The target is 8-oxo-dGTP diphosphatase from Bacillota.

Target sequence: MRMPLPVMAAIIQQGDQVLLCQRKEGALAGKWEFPGGKIENGETPEECLVREIQEELGITIQVGDIFQAVHSHYEHGDFLIIGYLARHVSGEITLRVHSACAWVDCRQLDNYDLADANIPIARSLKEKCNSTRTGVGSDGGTN

Starting binder sequence: SELARLFADIYIKVFQSLKNGDKDYDIFEEELKDLKKEIKNAKFKDKYSKEFKEAMLEAIDLFLEEIKKRKQ

The two are predicted to dock like this:
Amino acid sequence: MRMPLPVMAAIIQQGDQVLLCQRKEGALAGKWEFPGGKIENGETPEECLVREIQEELGITIQVGDIFQAVHSHYEHGDFLIIGYLARHVSGEITLRVHSACAWVDCRQLDNYDLADANIPIARSLKEKCNSTRTGVGSDGGTN
Amino acid sequence: SELARLFADIYIKVFQSLKNGDKDYDIFEEELKDLKKEIKNAKFKDKYSKEFKEAMLEAIDLFLEEIKKRKQ
Repeated sequence: MRMPLPVMAAIIQQGDQVLLCQRKEGALAGKWEFPGGKIENGETPEECLVREIQEELGITIQVGDIFQAVHSHYEHGDFLIIGYLARHVSGEITLRVHSACAWVDCRQLDNYDLADANIPIARSLKEKCNSTRTGVGSDGGTN
Repeated sequence: SELARLFADIYIKVFQSLKNGDKDYDIFEEELKDLKKEIKNAKFKDKYSKEFKEAMLEAIDLFLEEIKKRKQ
């Protein structure tokens, strides 16, 4: 039995929205995910995510703290998905490996057909997003 | 959190060391066992933090099983 392979995922935030990307190919084609990838030799997790997001989406992110880890079991081995909060800094999204991307409100992530390993991350984001809205709107926001 | 950062740092370091052919199995075991103890003793406040804790502990246990196999 092999130890779980670590895979870094970026939870790229813009306000209450996070970026989901739709897989184009492979066993999970059509599923939505938080984008990322595997660490290359000598990289920190943060360096990996900056590189992967630049390669895949053409944008610059700033990587923050770890948000969640999810252990996933597959036929040929186990994966440990490590999700990092991140901010979009600059650039326009260019789809280089994904079929689609969407900025999704943190409360609506369960409307997307997520790859299984990303479901616990999305649930945690929804719960955090709901709890941070306590007391908001006492002034009656417009627009 | 600091504990989650420590987990990722140690897990990834040991993973890459084994992938690169490093055979310091006793050191790796000690590091992972110490990490497991810290995670077990840490207080997790909500349901999703408990899922995080469970994922970390399970990944460490599978890693320790693999190291034991390699030592044989």

All structures and binding effects described here come from computation, not measurement.

Problem. In binder helix 3, Tyr48 touches target Ser124 and hydrogen-bonds through its backbone to Gln68, while Phe63 meets target Met3. Asp9, in helix 1, has no steady partner. What do Asp9Ala, Tyr48Val and Phe63Ile do together?

Solution. They are predicted to strengthen binding, making this the best design so far. Val48 and Ile63 still reach target Ser124 and Met3, and binder Phe15 gains target Pro4. Neither replaced ring seems necessary, though no single swap can be credited.

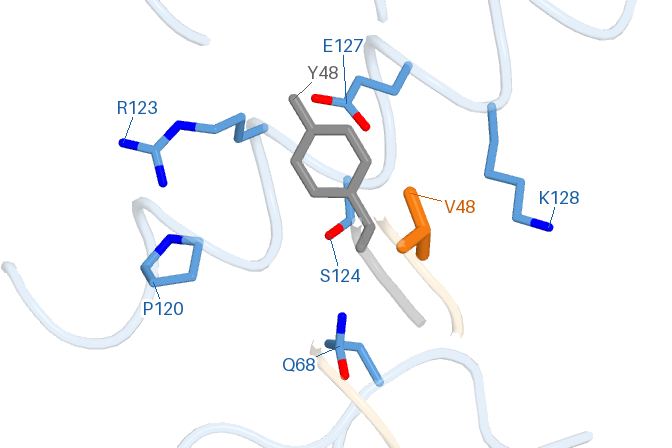
Tyr48Val near target Gln68 and Ser124, with the old side chain gray, the new one orange and target residues blue. Only one of the repeated predictions is pictured each time, with dashes for its possible hydrogen bonds; the discussion ignores those that don't recur across predictions.

Problem. Binder Ile12, in helix 1, rests against target Pro6, Met8 and Ile39. In helix 3, Glu58 hydrogen-bonds to target His71, Ala59 touches target Leu80, and Lys69 is free. Do Ile12Leu, Glu58Gln, Ala59Tyr and Lys69Trp help?

Solution. Predicted binding is much weaker. Leu12 adds target Ile82, but Gln58 loses His71 and Tyr59 meets His71 instead of Leu80. Tyrosine may be too bulky for alanine's place.

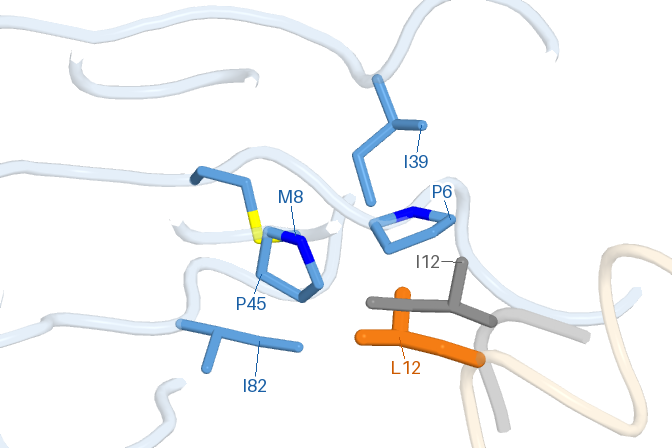
Ile12Leu beside target Pro6, Met8, Ile39 and Ile82.

Problem. In helix 1, Tyr11 hydrogen-bonds to the target's Pro4 backbone and Phe15 covers target residues 3–6. In helix 3, Glu51 grazes target Gln68 and Ser124, and Phe52 lies along target residues 66–69. What follows from Tyr11Phe, Phe15Tyr, Glu51Asn and Phe52Tyr?

Solution. The calculation strongly disfavors them. Tyr15 keeps its contacts, but Phe11 lacks the hydroxyl that bonded to Pro4, and Tyr52 retains only Gln68. Either loss could be responsible.

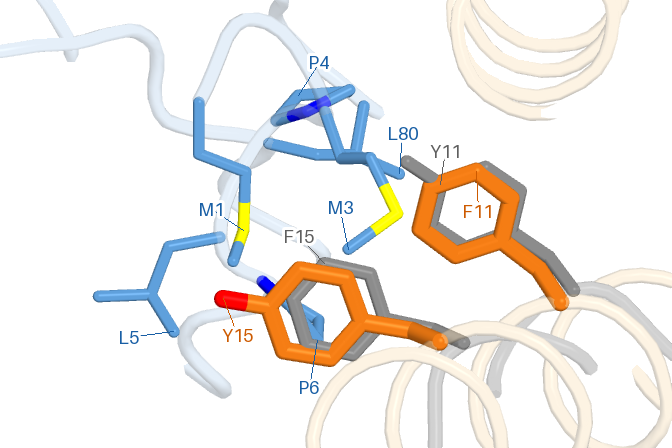
Phe15Tyr and Tyr11Phe against target Met3, Pro4, Leu5, Pro6 and Leu80.

Problem. Binder Arg5, in helix 1, forms a salt bridge with target Asp65. Binder Leu18 (helix 1) and Glu66 touch target Met3, and Glu58 bonds to target His71. How do Arg5Gln, Leu18Ile, Glu58Tyr and Glu66Pro fare?

Solution. The predicted effect is strongly negative. Gln5 trades the salt bridge for a neutral hydrogen bond, Ile18 only brushes Met3, and Tyr58 touches His71 without bonding. Proline, lacking a backbone NH, may also distort helix 3.

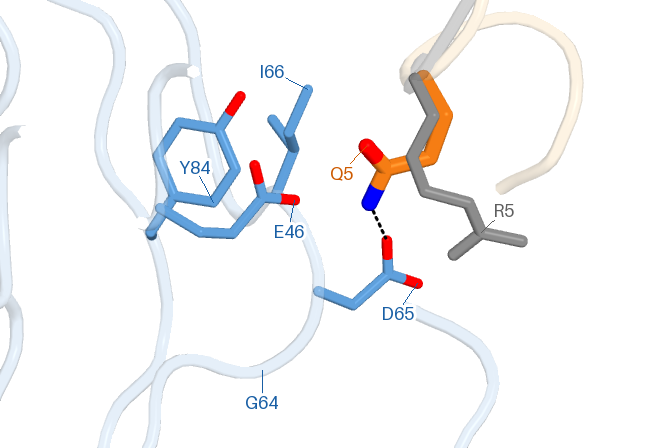
Arg5Gln near target Asp65 and Ile66.

Problem. Binder Phe7 (helix 1) touches target Leu80, Leu62 (helix 3) touches target Pro4, and Phe15 and Phe52 each cover four target residues. What happens with Phe7Tyr, Phe15Met, Phe52Tyr and Leu62His?

Solution. They are predicted to impair binding severely, and no reliable bound arrangement emerges. Adding polar groups at three hydrophobic contacts is a plausible cause.

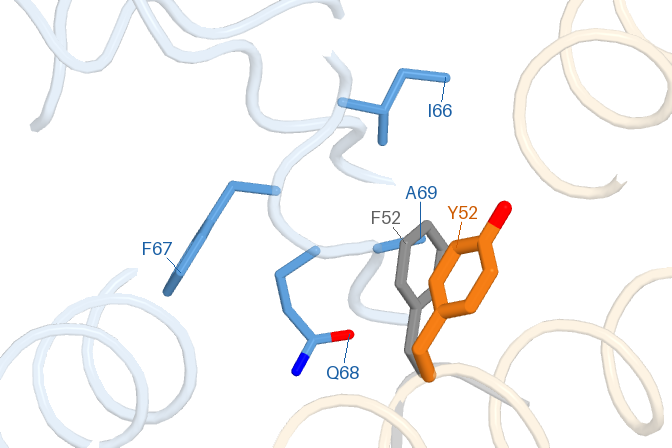
Phe52Tyr, overlaid on the earlier design's pose, beside target Ile66, Phe67, Gln68 and Ala69.

Problem. The ring of binder Phe15 spans target Met3, Pro4, Leu5 and Pro6. What does Phe15Leu do alone?

Solution. It is predicted to weaken binding greatly. Leu15 reaches only Met3 and Pro6, and binder Tyr11 stops packing against Pro4. This stretch of the target apparently needs a broad ring, not just a hydrophobic side chain.

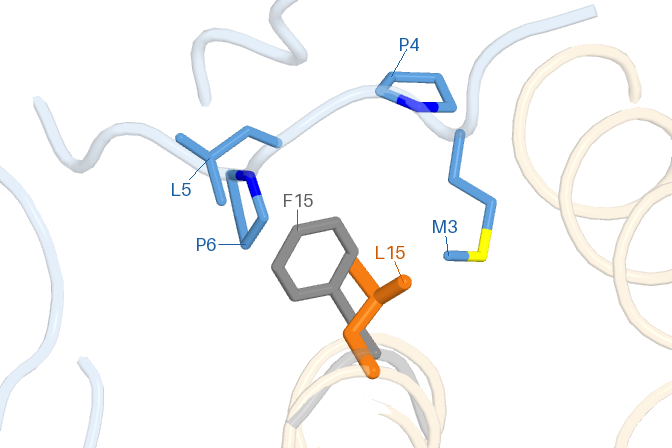
Phe15Leu against target Met3, Pro4, Leu5 and Pro6.

Problem. In helix 3, Ala55 touches target Ala69, Leu62 meets target Pro4, and Arg70 skims target Met3. Binder Asp46, in a loop, has no partner. Are Asp46Met, Ala55Leu, Leu62Glu and Arg70Glu an improvement?

Solution. Predicted binding falls sharply. Leu55 adds target Val70 and Leu80, but Glu62 leaves Pro4 and binder Glu58 loses His71. A charge at 62 probably suits the proline surface poorly, and Leu55 may crowd its neighbors.

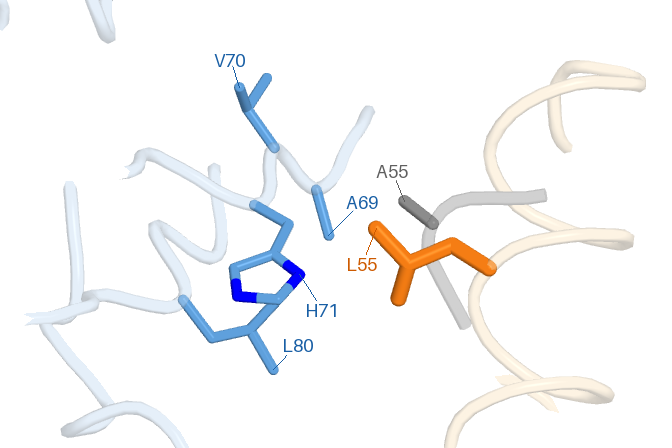
Ala55Leu near target Ala69, Val70, His71 and Leu80.

Problem. Binder Tyr11 and Leu62 both contact target Pro4, Val48 touches target Ser124, and Phe52 lines the target strand around Gln68. What comes of Tyr11Arg, Val48Leu, Phe52His and Leu62Tyr?

Solution. The variant is heavily disfavored by the calculation, which cannot place it confidently on the target. Charged or polar groups at 11 and 52 may spoil the packing, though the cause cannot be isolated.

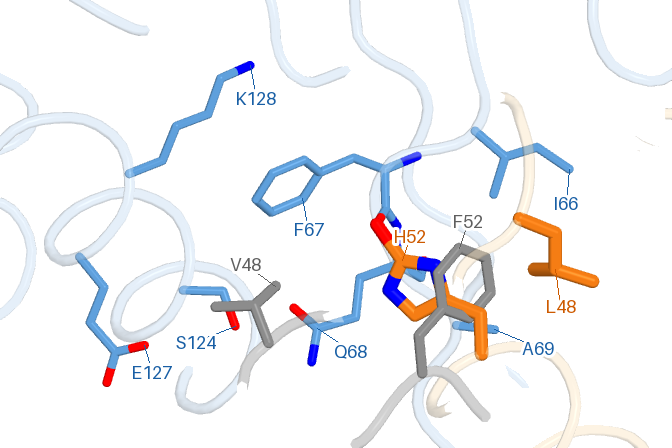
Phe52His and Val48Leu near target Ile66, Phe67, Gln68, Ala69 and Ser124.

Problem. Binder Lys47, in helix 3, pairs with target Glu127, while binder Phe15 and Glu66 share target Met3. How does the design respond to Phe15Tyr, Lys47Arg and Glu66Leu?

Solution. Predicted binding is weaker. Tyr15 and Leu66 preserve their contacts. Arg47 keeps the salt bridge but sits close to target Arg123, so repulsion may contribute.

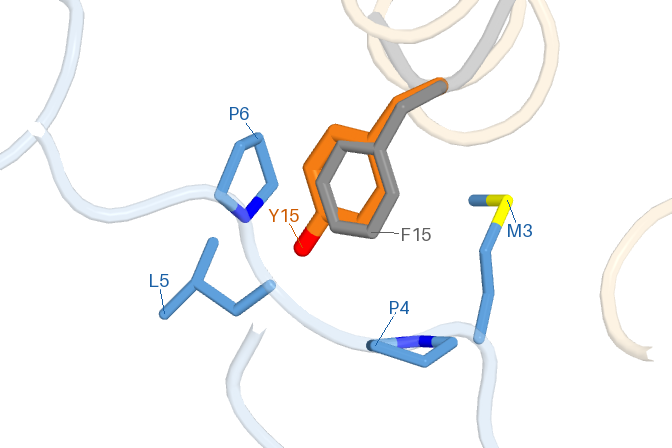
Phe15Tyr beside target Met3, Pro4, Leu5 and Pro6.

Problem. Binder Ile12 occupies the target's Pro6, Met8 and Ile39 patch. Glu51 grazes target Gln68, Glu58 bonds to His71, and Leu62 touches Pro4. What do Ile12Glu, Glu51Met, Glu58Ser and Leu62Tyr bring?

Solution. The predicted effect is very negative, with no dependable binding pose. Burying a carboxylate in that hydrophobic patch is likely costly, and Tyr62 is another suspect.

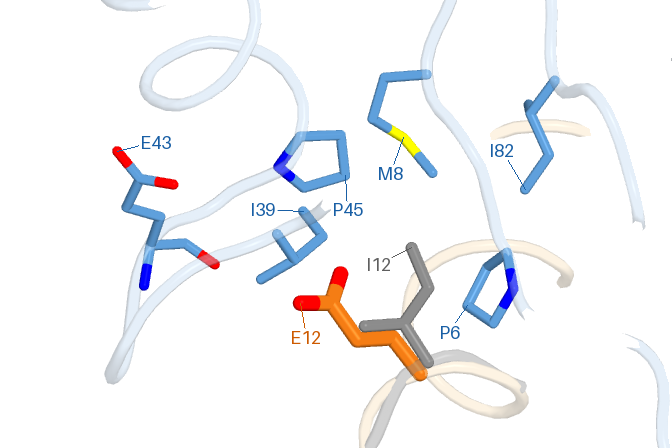
Ile12Glu, overlaid on the earlier design's pose, near target Pro6, Met8 and Ile39.

Problem. Binder Phe15 covers target residues 3–6, Glu58 bonds to target His71, and Glu65, in helix 3, has no steady partner. Do Phe15Tyr, Glu58Arg and Glu65Leu matter?

Solution. Predicted binding is essentially unchanged, so the swaps are not kept. Tyr15 covers the same residues and Arg58 also hydrogen-bonds to His71. Tyrosine thus seems tolerable at 15, suggesting that its companion swaps caused the earlier losses.

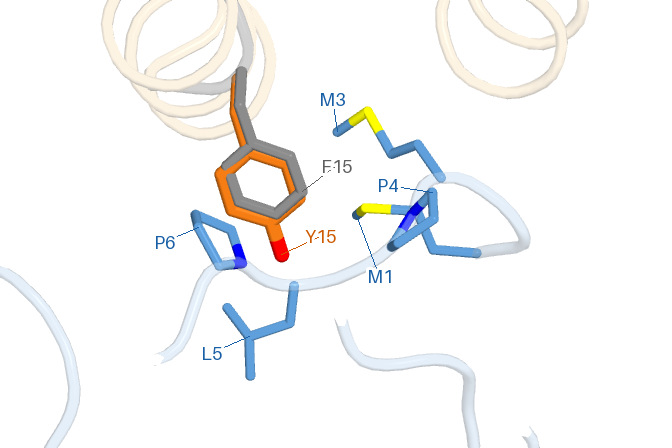
Phe15Tyr near target Met1, Met3, Pro4, Leu5 and Pro6.

Problem. Binder Ile12 touches target Pro6, Met8 and Ile39, and Ala55 touches target Ala69. Binder Asp46 and Lys69 are unpartnered. What is the effect of Ile12Thr, Asp46Ser, Ala55Val and Lys69Glu?

Solution. They are predicted to improve binding, and the variant becomes the best design so far. Glu69 forms a salt bridge with target Arg2, whose backbone now bonds to binder Glu66. Val55 adds target Val70, while Thr12 gives up Met8. The new charge pair and snugger packing at 55 are plausible contributors.

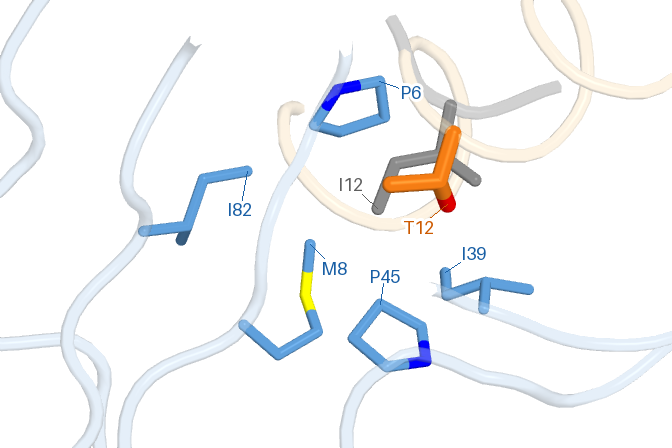
Ile12Thr beside target Pro6, Met8 and Ile39.

Problem. Binder Phe52 lies on target Ile66, Phe67, Gln68 and Ala69, while Lys19 (helix 1) and Ser46 make no steady contact. How do Lys19Leu, Ser46Ile and Phe52Met compare?

Solution. The calculation shows no clear preference, and they are dropped. Met52 holds only Gln68 and Ala69, while Leu19 picks up target Met1. The changes may offset each other, or the ring at 52 may be dispensable.

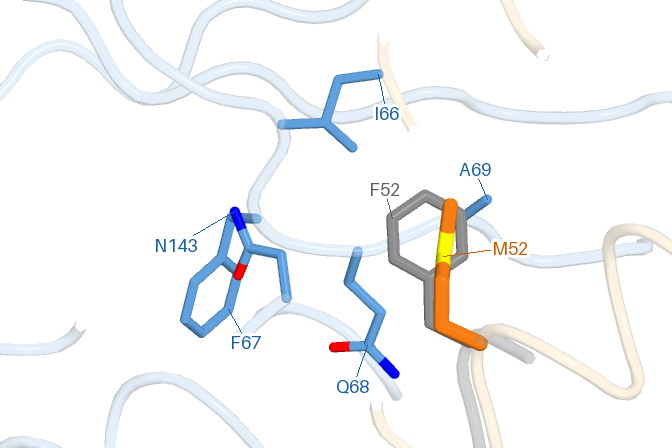
Phe52Met along target Ile66, Phe67, Gln68 and Ala69.

Problem. Binder Ser1, at the N-terminus, bonds to target Asp65, and Glu65 now pairs with target Arg2. Tyr11 and Phe15 sit on target Pro4 and Pro6. What results from Ser1Asn, Tyr11His, Phe15Tyr and Glu65Gln?

Solution. Predicted binding is far weaker. Asn1, His11 and Tyr15 keep the main contacts, but Gln65 loses Arg2, and binder Val55 and Ala59 lose target Val70 and Leu80. The missing salt bridge or histidine's smaller, more polar ring may be responsible.

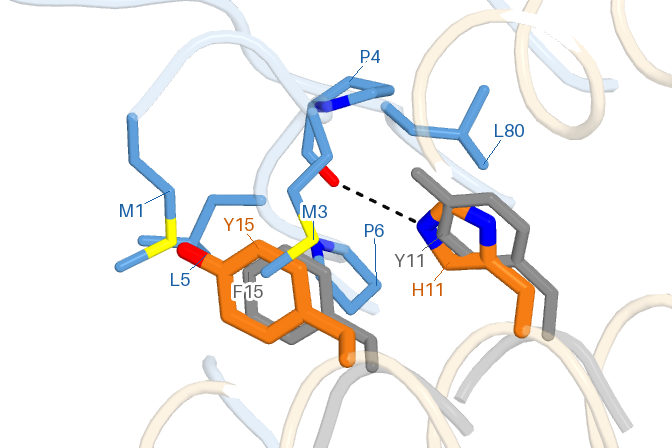
Phe15Tyr and Tyr11His near target Met3, Pro4, Pro6 and Leu80.

Problem. Binder Glu58 hydrogen-bonds to target His71. What does Glu58Gln do by itself?

Solution. The predicted effect is negligible, and Glu58 stays. Gln58 only brushes His71, so that bond appears to contribute little. This swap probably does not explain the earlier loss that included it.

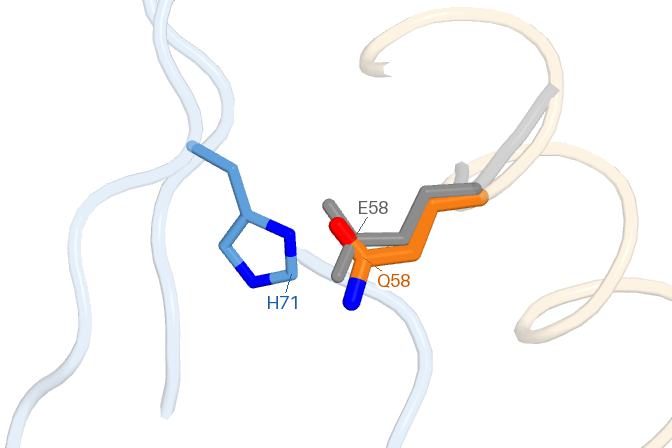
Glu58Gln next to target His71.

Problem. Binder Phe52 still spans target residues 66–69. What happens with Phe52Leu alone?

Solution. This swap is favored by the calculation and gives the new best design so far. Leu52 loses Phe67 but keeps Ile66, Gln68 and Ala69. Target Gln68 gains hydrogen bonds from Leu52's backbone, Val48's backbone and binder Glu51. A compact hydrophobic side chain probably lets helix 3 settle better against the strand.

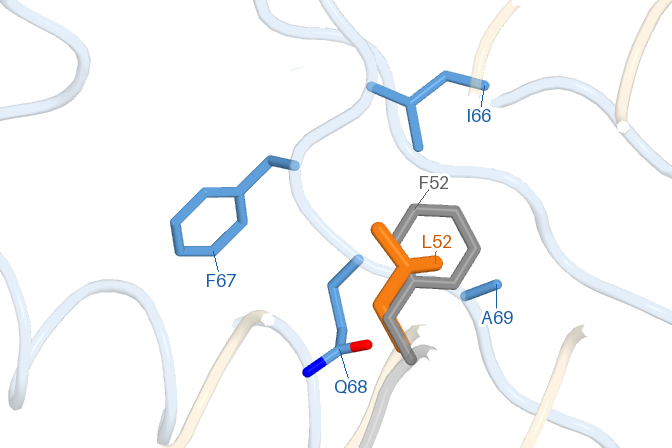
Phe52Leu along target Ile66, Phe67, Gln68 and Ala69.

Problem. Binder Ser1 and Arg5 engage target Asp65, Leu18 touches target Met3, and Ala59 meets target Leu80. How do Ser1Thr, Arg5Trp, Leu18Asn and Ala59Trp fare?

Solution. They are predicted to weaken binding drastically, leaving the pose uncertain. Trp5 cannot form a salt bridge, Asn18 is a polar partner for methionine, and Trp59 may not fit.

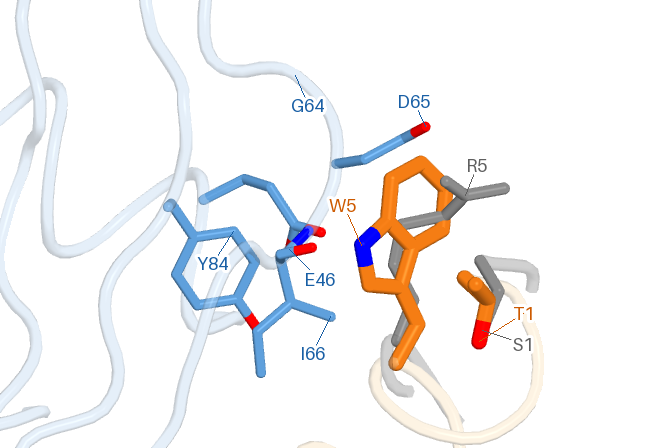
Arg5Trp and Ser1Thr near target Glu46, Asp65 and Ile66.

The best design overall is the Phe52Leu variant, which also carries Asp9Ala, Ile12Thr, Asp46Ser, Tyr48Val, Ala55Val, Phe63Ile and Lys69Glu. Its interface is modelled confidently, and its predicted binding is much stronger than the starting design's.

Final sequence: SELARLFAAIYTKVFQSLKNGDKDYDIFEEELKDLKKEIKNAKFKSKVSKELKEVMLEAIDLILEEIKERKQ

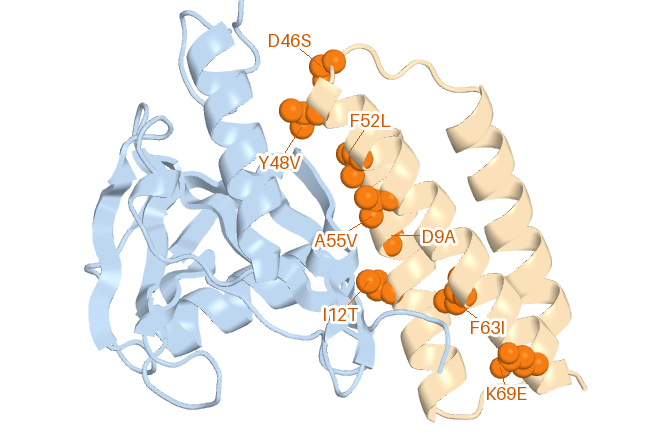
The final complex, with the target pale blue, the binder pale orange and side chains that differ from the start as orange spheres.

The predictions favor a binder that covers target Met3 through Pro6 with an aromatic ring at 15 and hydrogen-bonds to the Pro4 backbone with Tyr11, supported by Leu18 and Leu62. Along target residues 66–70, they favor compact hydrophobic side chains: leucine at 52 and, less certainly, valine at 55. The favored design also pairs binder Arg5 with target Asp65, Lys47 with Glu127, and Glu69 with Arg2, while position 58 appears tolerant.

The clearest thing to avoid is leucine at 15. Evidence from combined swaps also argues against a charge at 12, polar rings at 52, large rings at 59, proline in helix 3, and replacing Arg5, Tyr11 or Leu62.